Student: How does a nanobody grip a mostly helical surface where small hydrophobic side chains lie among lysines, arginines and glutamates?

Tutor: It has to cover the nonpolar parts while accommodating the charges. That is the problem posed by this carboxymuconolactone decarboxylase-like domain-containing protein from Alphaproteobacteria. Every structure and every shift in binding here is computed, not measured.

Student: Each chain is numbered sequentially, without an antibody scheme.

Target: MSKTASYSDDAYTRGKELSEALNPGMEDVLSARYDALVPGLSRTIVDVAYGQFYGRGGVDDKTRLLATVAALTAMGGQTRPQLKVNIASARKSGASREEVCEIIFQMALYGGMPSMINAMNAALEVFEAEEDAL

Starting nanobody: DVQLVESGGGVVQPGGSLRLSCVASGYLSDFLFIGWYRQAPGKEREKVAHILIPGYAFYADSAKGRFTISRDESKNTVYLQMNSLRPEDTAAYYCRAQDLDTSEDYWGQGTLVTVSS

Predicted starting complex, target first:
């Protein structure tokens, strides 16, 4: 079955549904901040990242989000906003705090201890924000 | 540099409604969370409700079922809809946000809500 046929027509629609479920309002924020600098940036992210990558359905959202946290950790753990967004999204998708911390910890083997600590600090801030909720 | 400006407070009778607004000087997506706290005279400041990125809401027990927090990304505004107000809800209401990158806290100056007959 060719994926390119559904790719051209359904990717944006699928991407929009998924991005609104995981990160409500994201396209409007990206458009307001960046579309004047790079025409089409916000739509491309929804279409490509959400519709064509995340929306493939090969893994569930929890698994994909934990893998994303692992990748950002191993790359250096320095993209704190993206780390926090993805940690919070993994939590919303059912990952426990223990699962998040274990994934981050094991990335020390691949990205080093400083990288792991950077990501662990980002996780602590998300957890503190969850506790401030109650 | 971040400024949070609350509005919408006032005097209402028990059972009434108010909607508070908190306008941020930057994008709401720059915050890990943004939400509402209140402080009644002689009491400690307490959390009422907040929205954590990626956009899910949490409520204190005293607010559940009566208050609704929401946001409008296009206006950089967070709202607190307060229904079925009680005299115990009388307080100064403060907006608070934490920067997603630096973790710096920001507070508004507050808006007063008085519930009395």
């Amino acid at each position: 079955m060719s994926k390119t046929a559904s790719y051209s027509d359904d990717a944006y629609t699928r991407g929009k549904e998924l991005s609104e479920a995981l990160n409500p309002g994201m396209e409007d924020v990206l458009s307001a901040r960046y579309d004047a600098l790079v025409p089409g940036l916000s739509r491309t992210i929804v279409d490509v990242a959400y519709g064509q990558f995340y929306g493939r359905g090969g893994v569930d959202d929890k698994t994909r989000l934990l893998a994303t946290v692992a990748a950002l950790t191993a790359m250096g753990g320095q993209t704190r906003p993206q780390l926090k967004v993805n940690i919070a999204s993994a939590r919303k998708s059912g990952a426990s705090r223990e699962e998040v911390c274990e994934i981050i910890f094991q990335m020390a083997l691949y990205g080093g201890m400083p990288s792991m600590i950077n990501a662990m600090n980002a996780a602590l801030e998300v957890f503190e924000a969850e506790e401030d909720a109650l | 540099d971040v400024q949070l400006v609350e509005s919408g407070g006032g005097v209402v009778q028990p059972g009434g409604s108010l909607r508070l607004s908190c306008v941020a000087s930057g994008y709401l997506s720059d915050f890990l969370f943004i939400g509402w706290y209140r402080q009644a005279p002689g009491k400690e400041r307490e959390k009422v409700a907040h929205i954590l990125i990626p956009g899910y809401a949490f409520y204190a027990d005293s607010a559940k079922g009566r208050f609704t927090i929401s946001r409008d990304e296009s206006k950089n505004t967070v709202y607190l809809q307060m229904n079925s107000l009680r005299p115990e809800d009388t307080a100064a209401y403060y907006c608070r946000a934490q920067d997603l990158d630096t973790s710096e806290d920001y507070w508004g100056q507050g808006t007063l809500v008085t519930v009395s007959s």

Each round alters the baseline, the best binder so far. What does p.Pro54Gly do in CDR2?

Tutor: It is predicted to be tolerated, ranking about level, so the baseline stays. Proline rests against target Leu22, Asn23 and Ala88. Glycine gives that up but makes a backbone hydrogen bond to target Lys92, which may compensate.

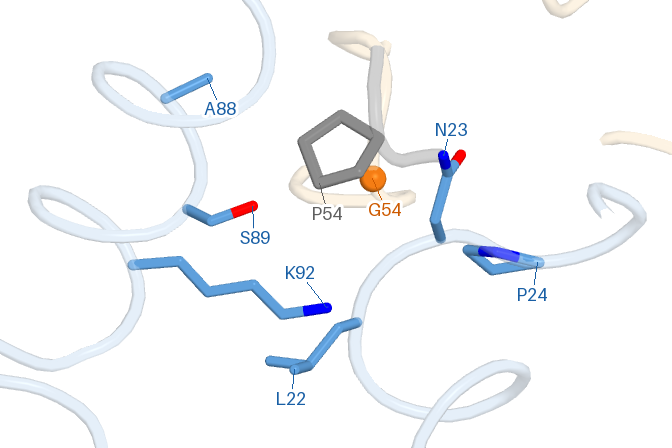
p.Pro54Gly near target Leu22, Asn23, Ala88 and Lys92, with the old side chain gray, the new orange and target residues blue. Dashes in these pictures mark polar contacts in a single prediction; the text goes by what most predictions agree on, which may be fewer bonds.

Student: And p.Leu32Asn, in CDR1?

Tutor: It ranks far worse. Leucine lies against target Glu125, Val126 and Ala129, whereas the asparagine variant has no reliable modelled placement. A polar amide probably suits this largely nonpolar patch poorly.

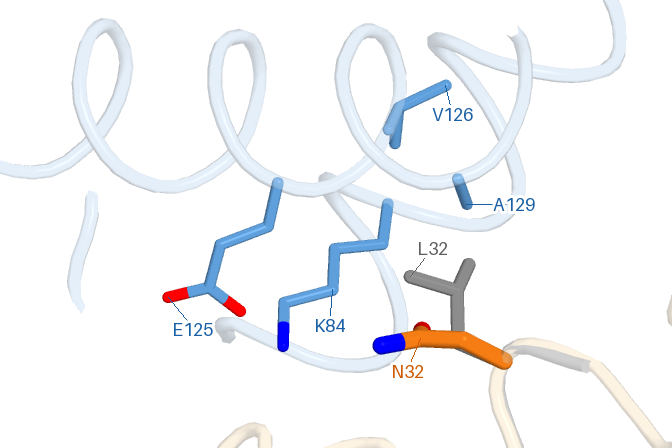
p.Leu32Asn, overlaid on the baseline pose, near target Glu125, Val126 and Ala129.

Student: What about p.Pro54Val?

Tutor: The calculation favors it, and it becomes the baseline. Valine leaves target Leu22 and Asn23 but keeps Ala88 and adds the backbone bond to Lys92. Binder Leu52 also reaches target Ala129. Glycine gains those last two contacts as well, so valine's edge plausibly comes from retaining nonpolar packing.

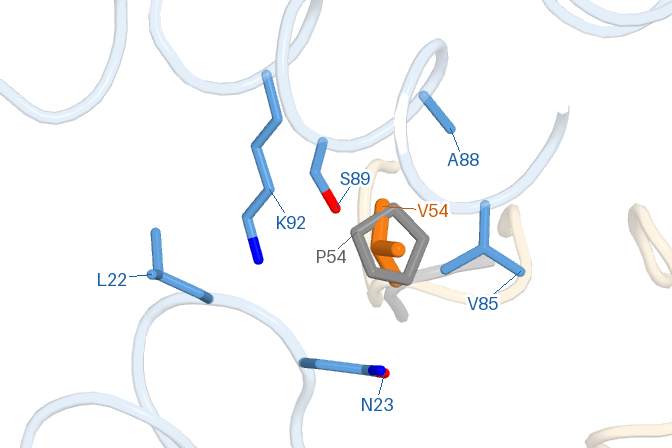
p.Pro54Val near target Val85, Ala88 and Lys92.

Student: Next door, how does p.Ile53Glu fare?

Tutor: It underperforms in silico and is dropped. Isoleucine sits against target Val85; glutamate only grazes that residue and Asn23. Trading hydrophobic contact for a charge seems costly, despite a new salt bridge between binder Arg96 and target Asp132.

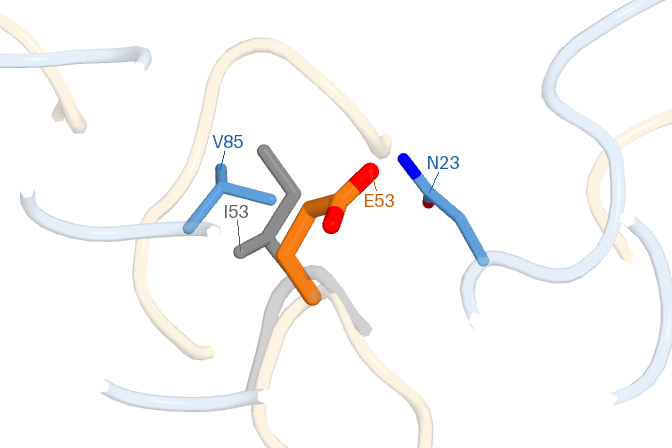
p.Ile53Glu near target Asn23 and Val85.

Student: And p.Leu52Asn, also in CDR2?

Tutor: This variant is predicted to bind more weakly. Leucine's contact with target Ala129 gives way to a faint brush with Ala88. New hydrogen bonds from CDR3 to target Arg80 apparently cannot make up for it.

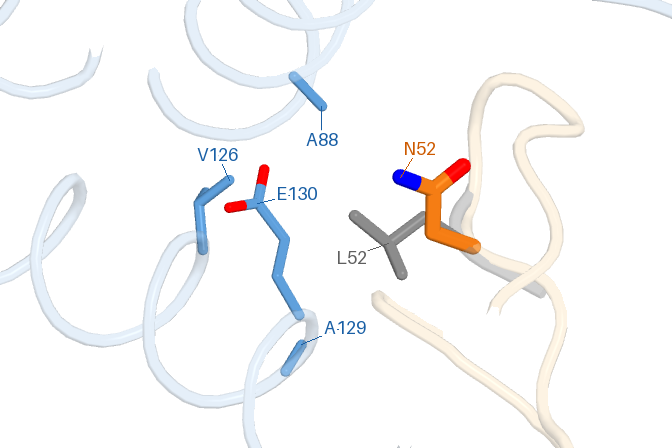
p.Leu52Asn near target Ala88 and Ala129.

Student: What happens with p.Leu32Arg?

Tutor: It is strongly disfavored by the calculation. Arginine might seem a partner for target Glu125, but no dependable binding arrangement emerges. Leucine also covers target Val126 and Ala129, where a long, charged side chain presumably fits badly.

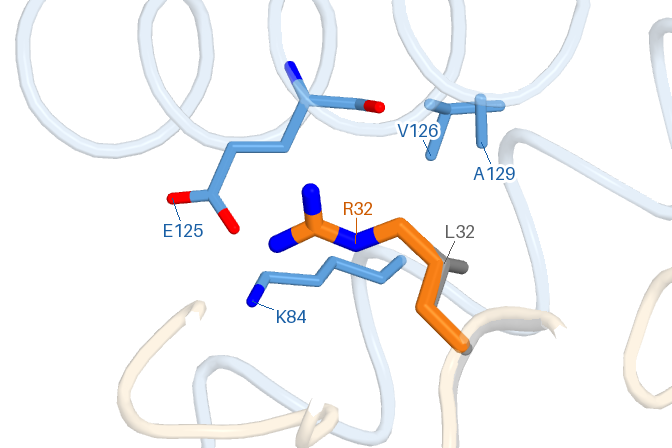
p.Leu32Arg, overlaid on the baseline pose, near target Lys84, Glu125, Val126 and Ala129.

Student: And removing that side chain, with p.Leu32Gly?

Tutor: That ranks far worse too, again without a trustworthy pose. Glycine brings neither charge nor bulk, so the common thread in all three substitutions appears to be losing leucine's hydrophobic fit against the target helix.

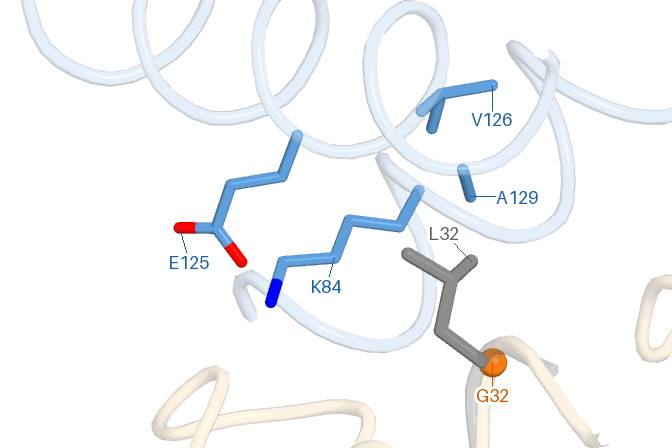
p.Leu32Gly, overlaid on the baseline pose, near target Glu125, Val126 and Ala129.

Student: How about p.Leu52Arg?

Tutor: It is predicted to be severely damaging. Leucine touches target Ala129, while the arginine variant cannot be placed with confidence, even with target Glu130 nearby. Together with the asparagine result, this suggests a preference for a nonpolar residue.

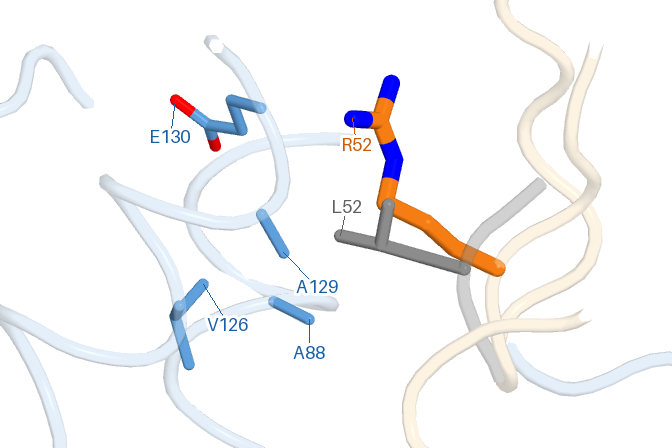
p.Leu52Arg near target Ala88, Val126, Ala129 and Glu130.

Student: What does p.Ser29Met/p.Phe33Ala/p.His50Phe do across CDR1 and CDR2?

Tutor: The combination ranks worse, leaving the baseline as it is. Methionine adds target Met26 to serine's contact with Val29. However, alanine loses the ring's contact with target Ala129, and the new Phe50 trades histidine's hydrogen bond to the Ala129 backbone for packing against Ala133. Loosening the hold on Ala129 may be the cost, but no change is isolated.

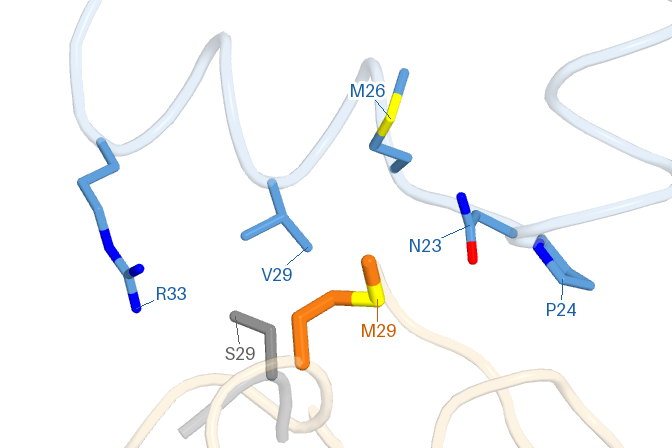
p.Ser29Met near target Met26, Val29 and Arg33.

Student: And p.Ser29Phe/p.Ile53Val/p.Gly55Asn?

Tutor: This set outperforms the baseline in silico and replaces it. Phenylalanine spreads over target Asn23, Met26 and Val29, where serine reaches only Val29. Val53 keeps just a light touch on target Val85, which binder Val54 now contacts. Glycine hardly meets target Lys92, whereas Asn55 bonds to it through the backbone and leans on target Pro24. Broader coverage plausibly helps, though this round cannot divide the credit.

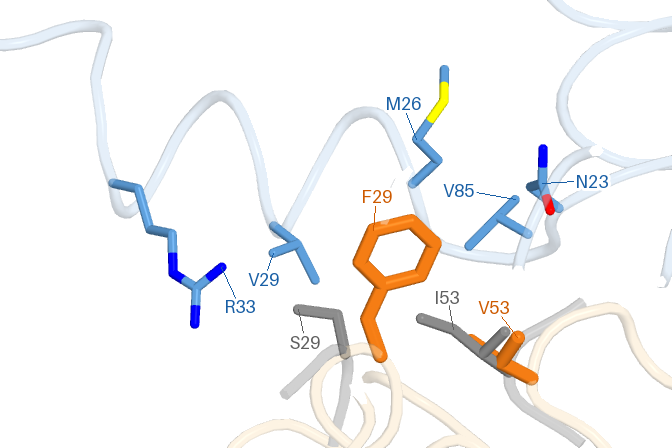
p.Ser29Phe and p.Ile53Val near target Asn23, Met26, Val29 and Val85.

Student: What of p.Tyr27Phe/p.Leu52Ile/p.Asp101Gly, one in each CDR?

Tutor: The calculation disfavors it. Tyrosine lies along target Val29, Ala32 and Arg33, but phenylalanine finds no lasting contact. Isoleucine meets target Ala129 and Glu130 more firmly than leucine now does, while glycine weakens aspartate's contact with target Pro81. Binder Phe29 also leaves target Asn23 and Met26, and binder Asp30 loses its salt bridge to target Arg33. A disturbed CDR1 could explain the decline.

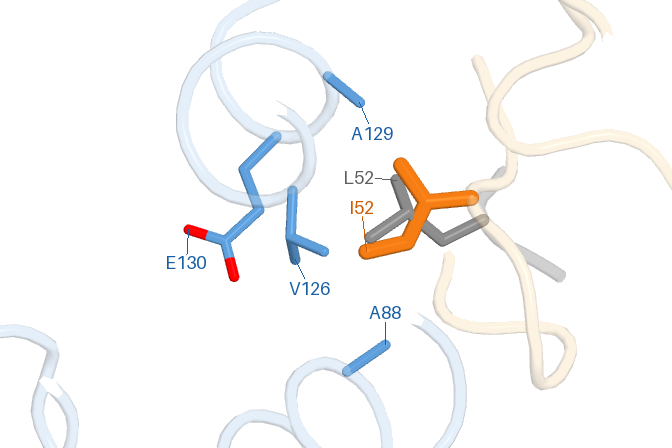
p.Leu52Ile near target Ala88, Ala129 and Glu130.

Student: What if p.Asn55Gly restores the original residue?

Tutor: Weaker binding is predicted, so asparagine stays. Glycine loses both the contact with target Pro24 and the backbone bond to Lys92. This isolates Asn55 as a contributor in this baseline, perhaps partly by shaping the loop.

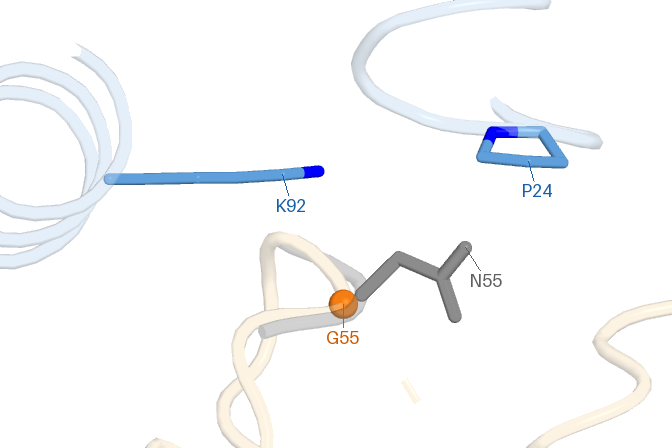
p.Asn55Gly near target Pro24 and Lys92.

Student: And p.Tyr56Trp, in CDR2?

Tutor: It is predicted to be advantageous and is carried forward. Tryptophan keeps tyrosine's contacts with target Arg91 and Lys92 and extends to Glu130. Charged side chains have hydrocarbon stems, which a larger ring can probably cover better. Binder Ser103 also gains a hydrogen bond to target Lys84.

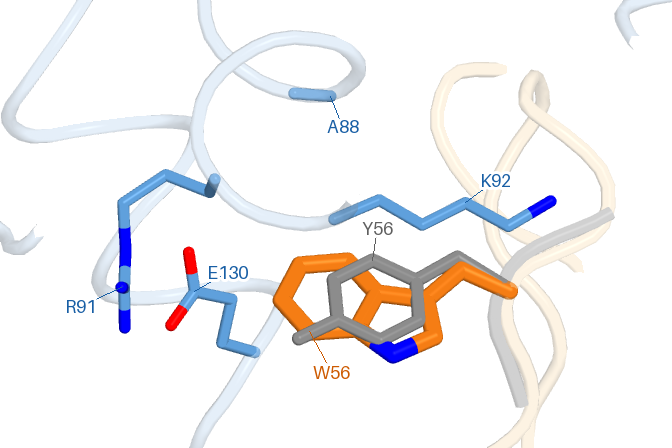
p.Tyr56Trp near target Arg91, Lys92 and Glu130.

Student: How does p.Leu100Trp fare in CDR3?

Tutor: It ranks much worse. Leucine nestles against target Pro81, Lys84 and Val85. Tryptophan keeps Pro81, Val85 and the backbone bond to Lys84, but loses the packing against that lysine. The ring may be too bulky, though these modest contact differences don't explain so large a drop.

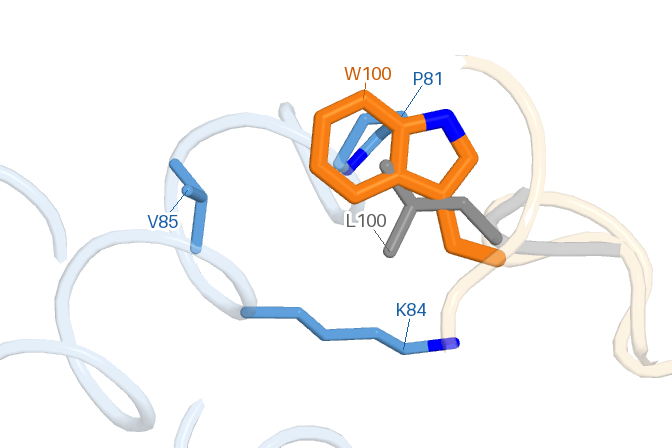
p.Leu100Trp near target Pro81, Lys84 and Val85.

Student: And p.Tyr27Phe/p.Asp30Thr/p.Asn55Met?

Tutor: Together they underperform badly in silico. Phenylalanine this time retains tyrosine's contacts with target Val29 and Arg33. Threonine forfeits aspartate's salt bridge to that arginine, and methionine keeps target Pro24 but loses the backbone bond to Lys92. The missing polar links are plausible causes, although the changes cannot be separated.

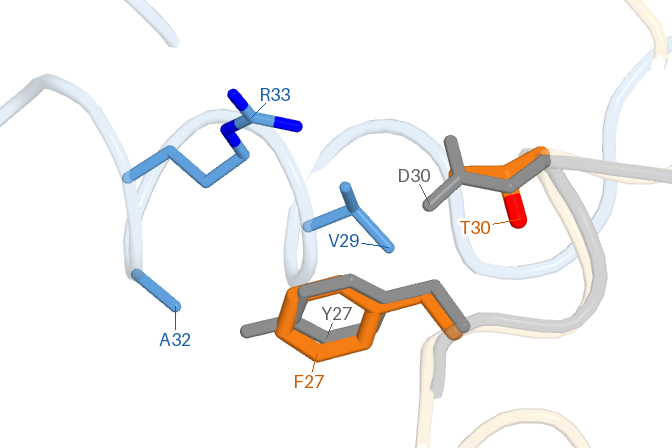
p.Tyr27Phe and p.Asp30Thr near target Val29, Ala32 and Arg33.

Student: What about p.Tyr27Asp/p.Leu52Tyr/p.Trp56Tyr?

Tutor: This design is predicted to bind far more weakly and is set aside. Aspartate keeps target Val29 but loses Arg33, despite its opposite charge. Tyr56 gives up target Glu130, undoing an earlier gain. Tyr52 reaches beyond leucine's partner, target Ala129, to Ala88, Val126 and Glu130, with hydrogen bonds to the backbones of the last two. More contacts at one position don't ensure a better design, and the blame remains unassigned.

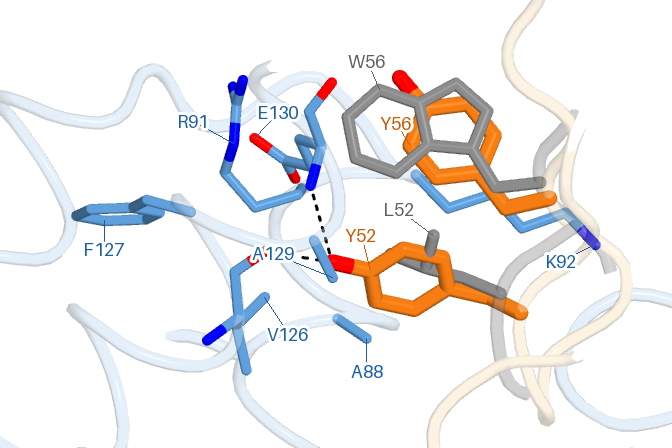
p.Leu52Tyr and p.Trp56Tyr near target Arg91, Lys92, Val126, Ala129 and Glu130.

Student: Which design is best overall?

Tutor: The one carrying p.Ser29Phe/p.Ile53Val/p.Pro54Val/p.Gly55Asn/p.Tyr56Trp. It ranks far better than the start, with a confidently modelled interface.

Final nanobody: DVQLVESGGGVVQPGGSLRLSCVASGYLFDFLFIGWYRQAPGKEREKVAHILVVNWAFYADSAKGRFTISRDESKNTVYLQMNSLRPEDTAAYYCRAQDLDTSEDYWGQGTLVTVSS

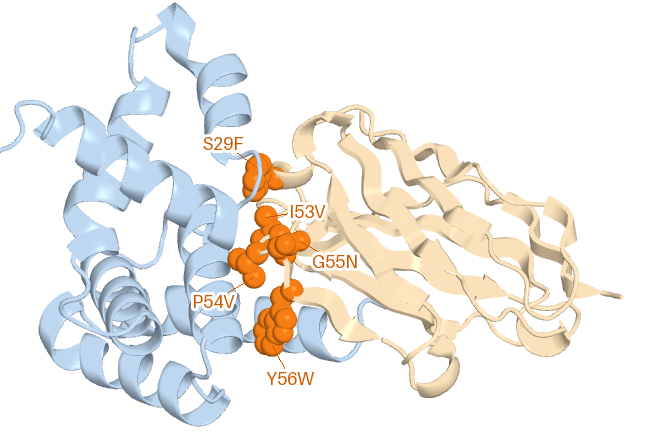
The final complex, with the target pale blue, the binder pale orange and side chains that differ from the start as orange spheres.

Student: So what does this target want from a binder?

Tutor: The predictions favor well-fitted nonpolar side chains along its helices: binder Leu32 and Leu52 around target Val126 and Ala129, Val54 against target Ala88, and Leu100 against target Pro81, Lys84 and Val85. They favor tryptophan at binder position 56, across target Arg91, Lys92 and Glu130, and asparagine at 55, with both Val54 and Asn55 offering backbone bonds to target Lys92.

Support is less direct for binder Phe29 over target Met26, Tyr27 and Asp30 at target Arg33, and Phe33 and His50 at target Ala129, since these only change in groups. The calculations argue against asparagine or arginine at binder positions 32 and 52, glutamate at 53, glycine at 32 or 55, and tryptophan at 100.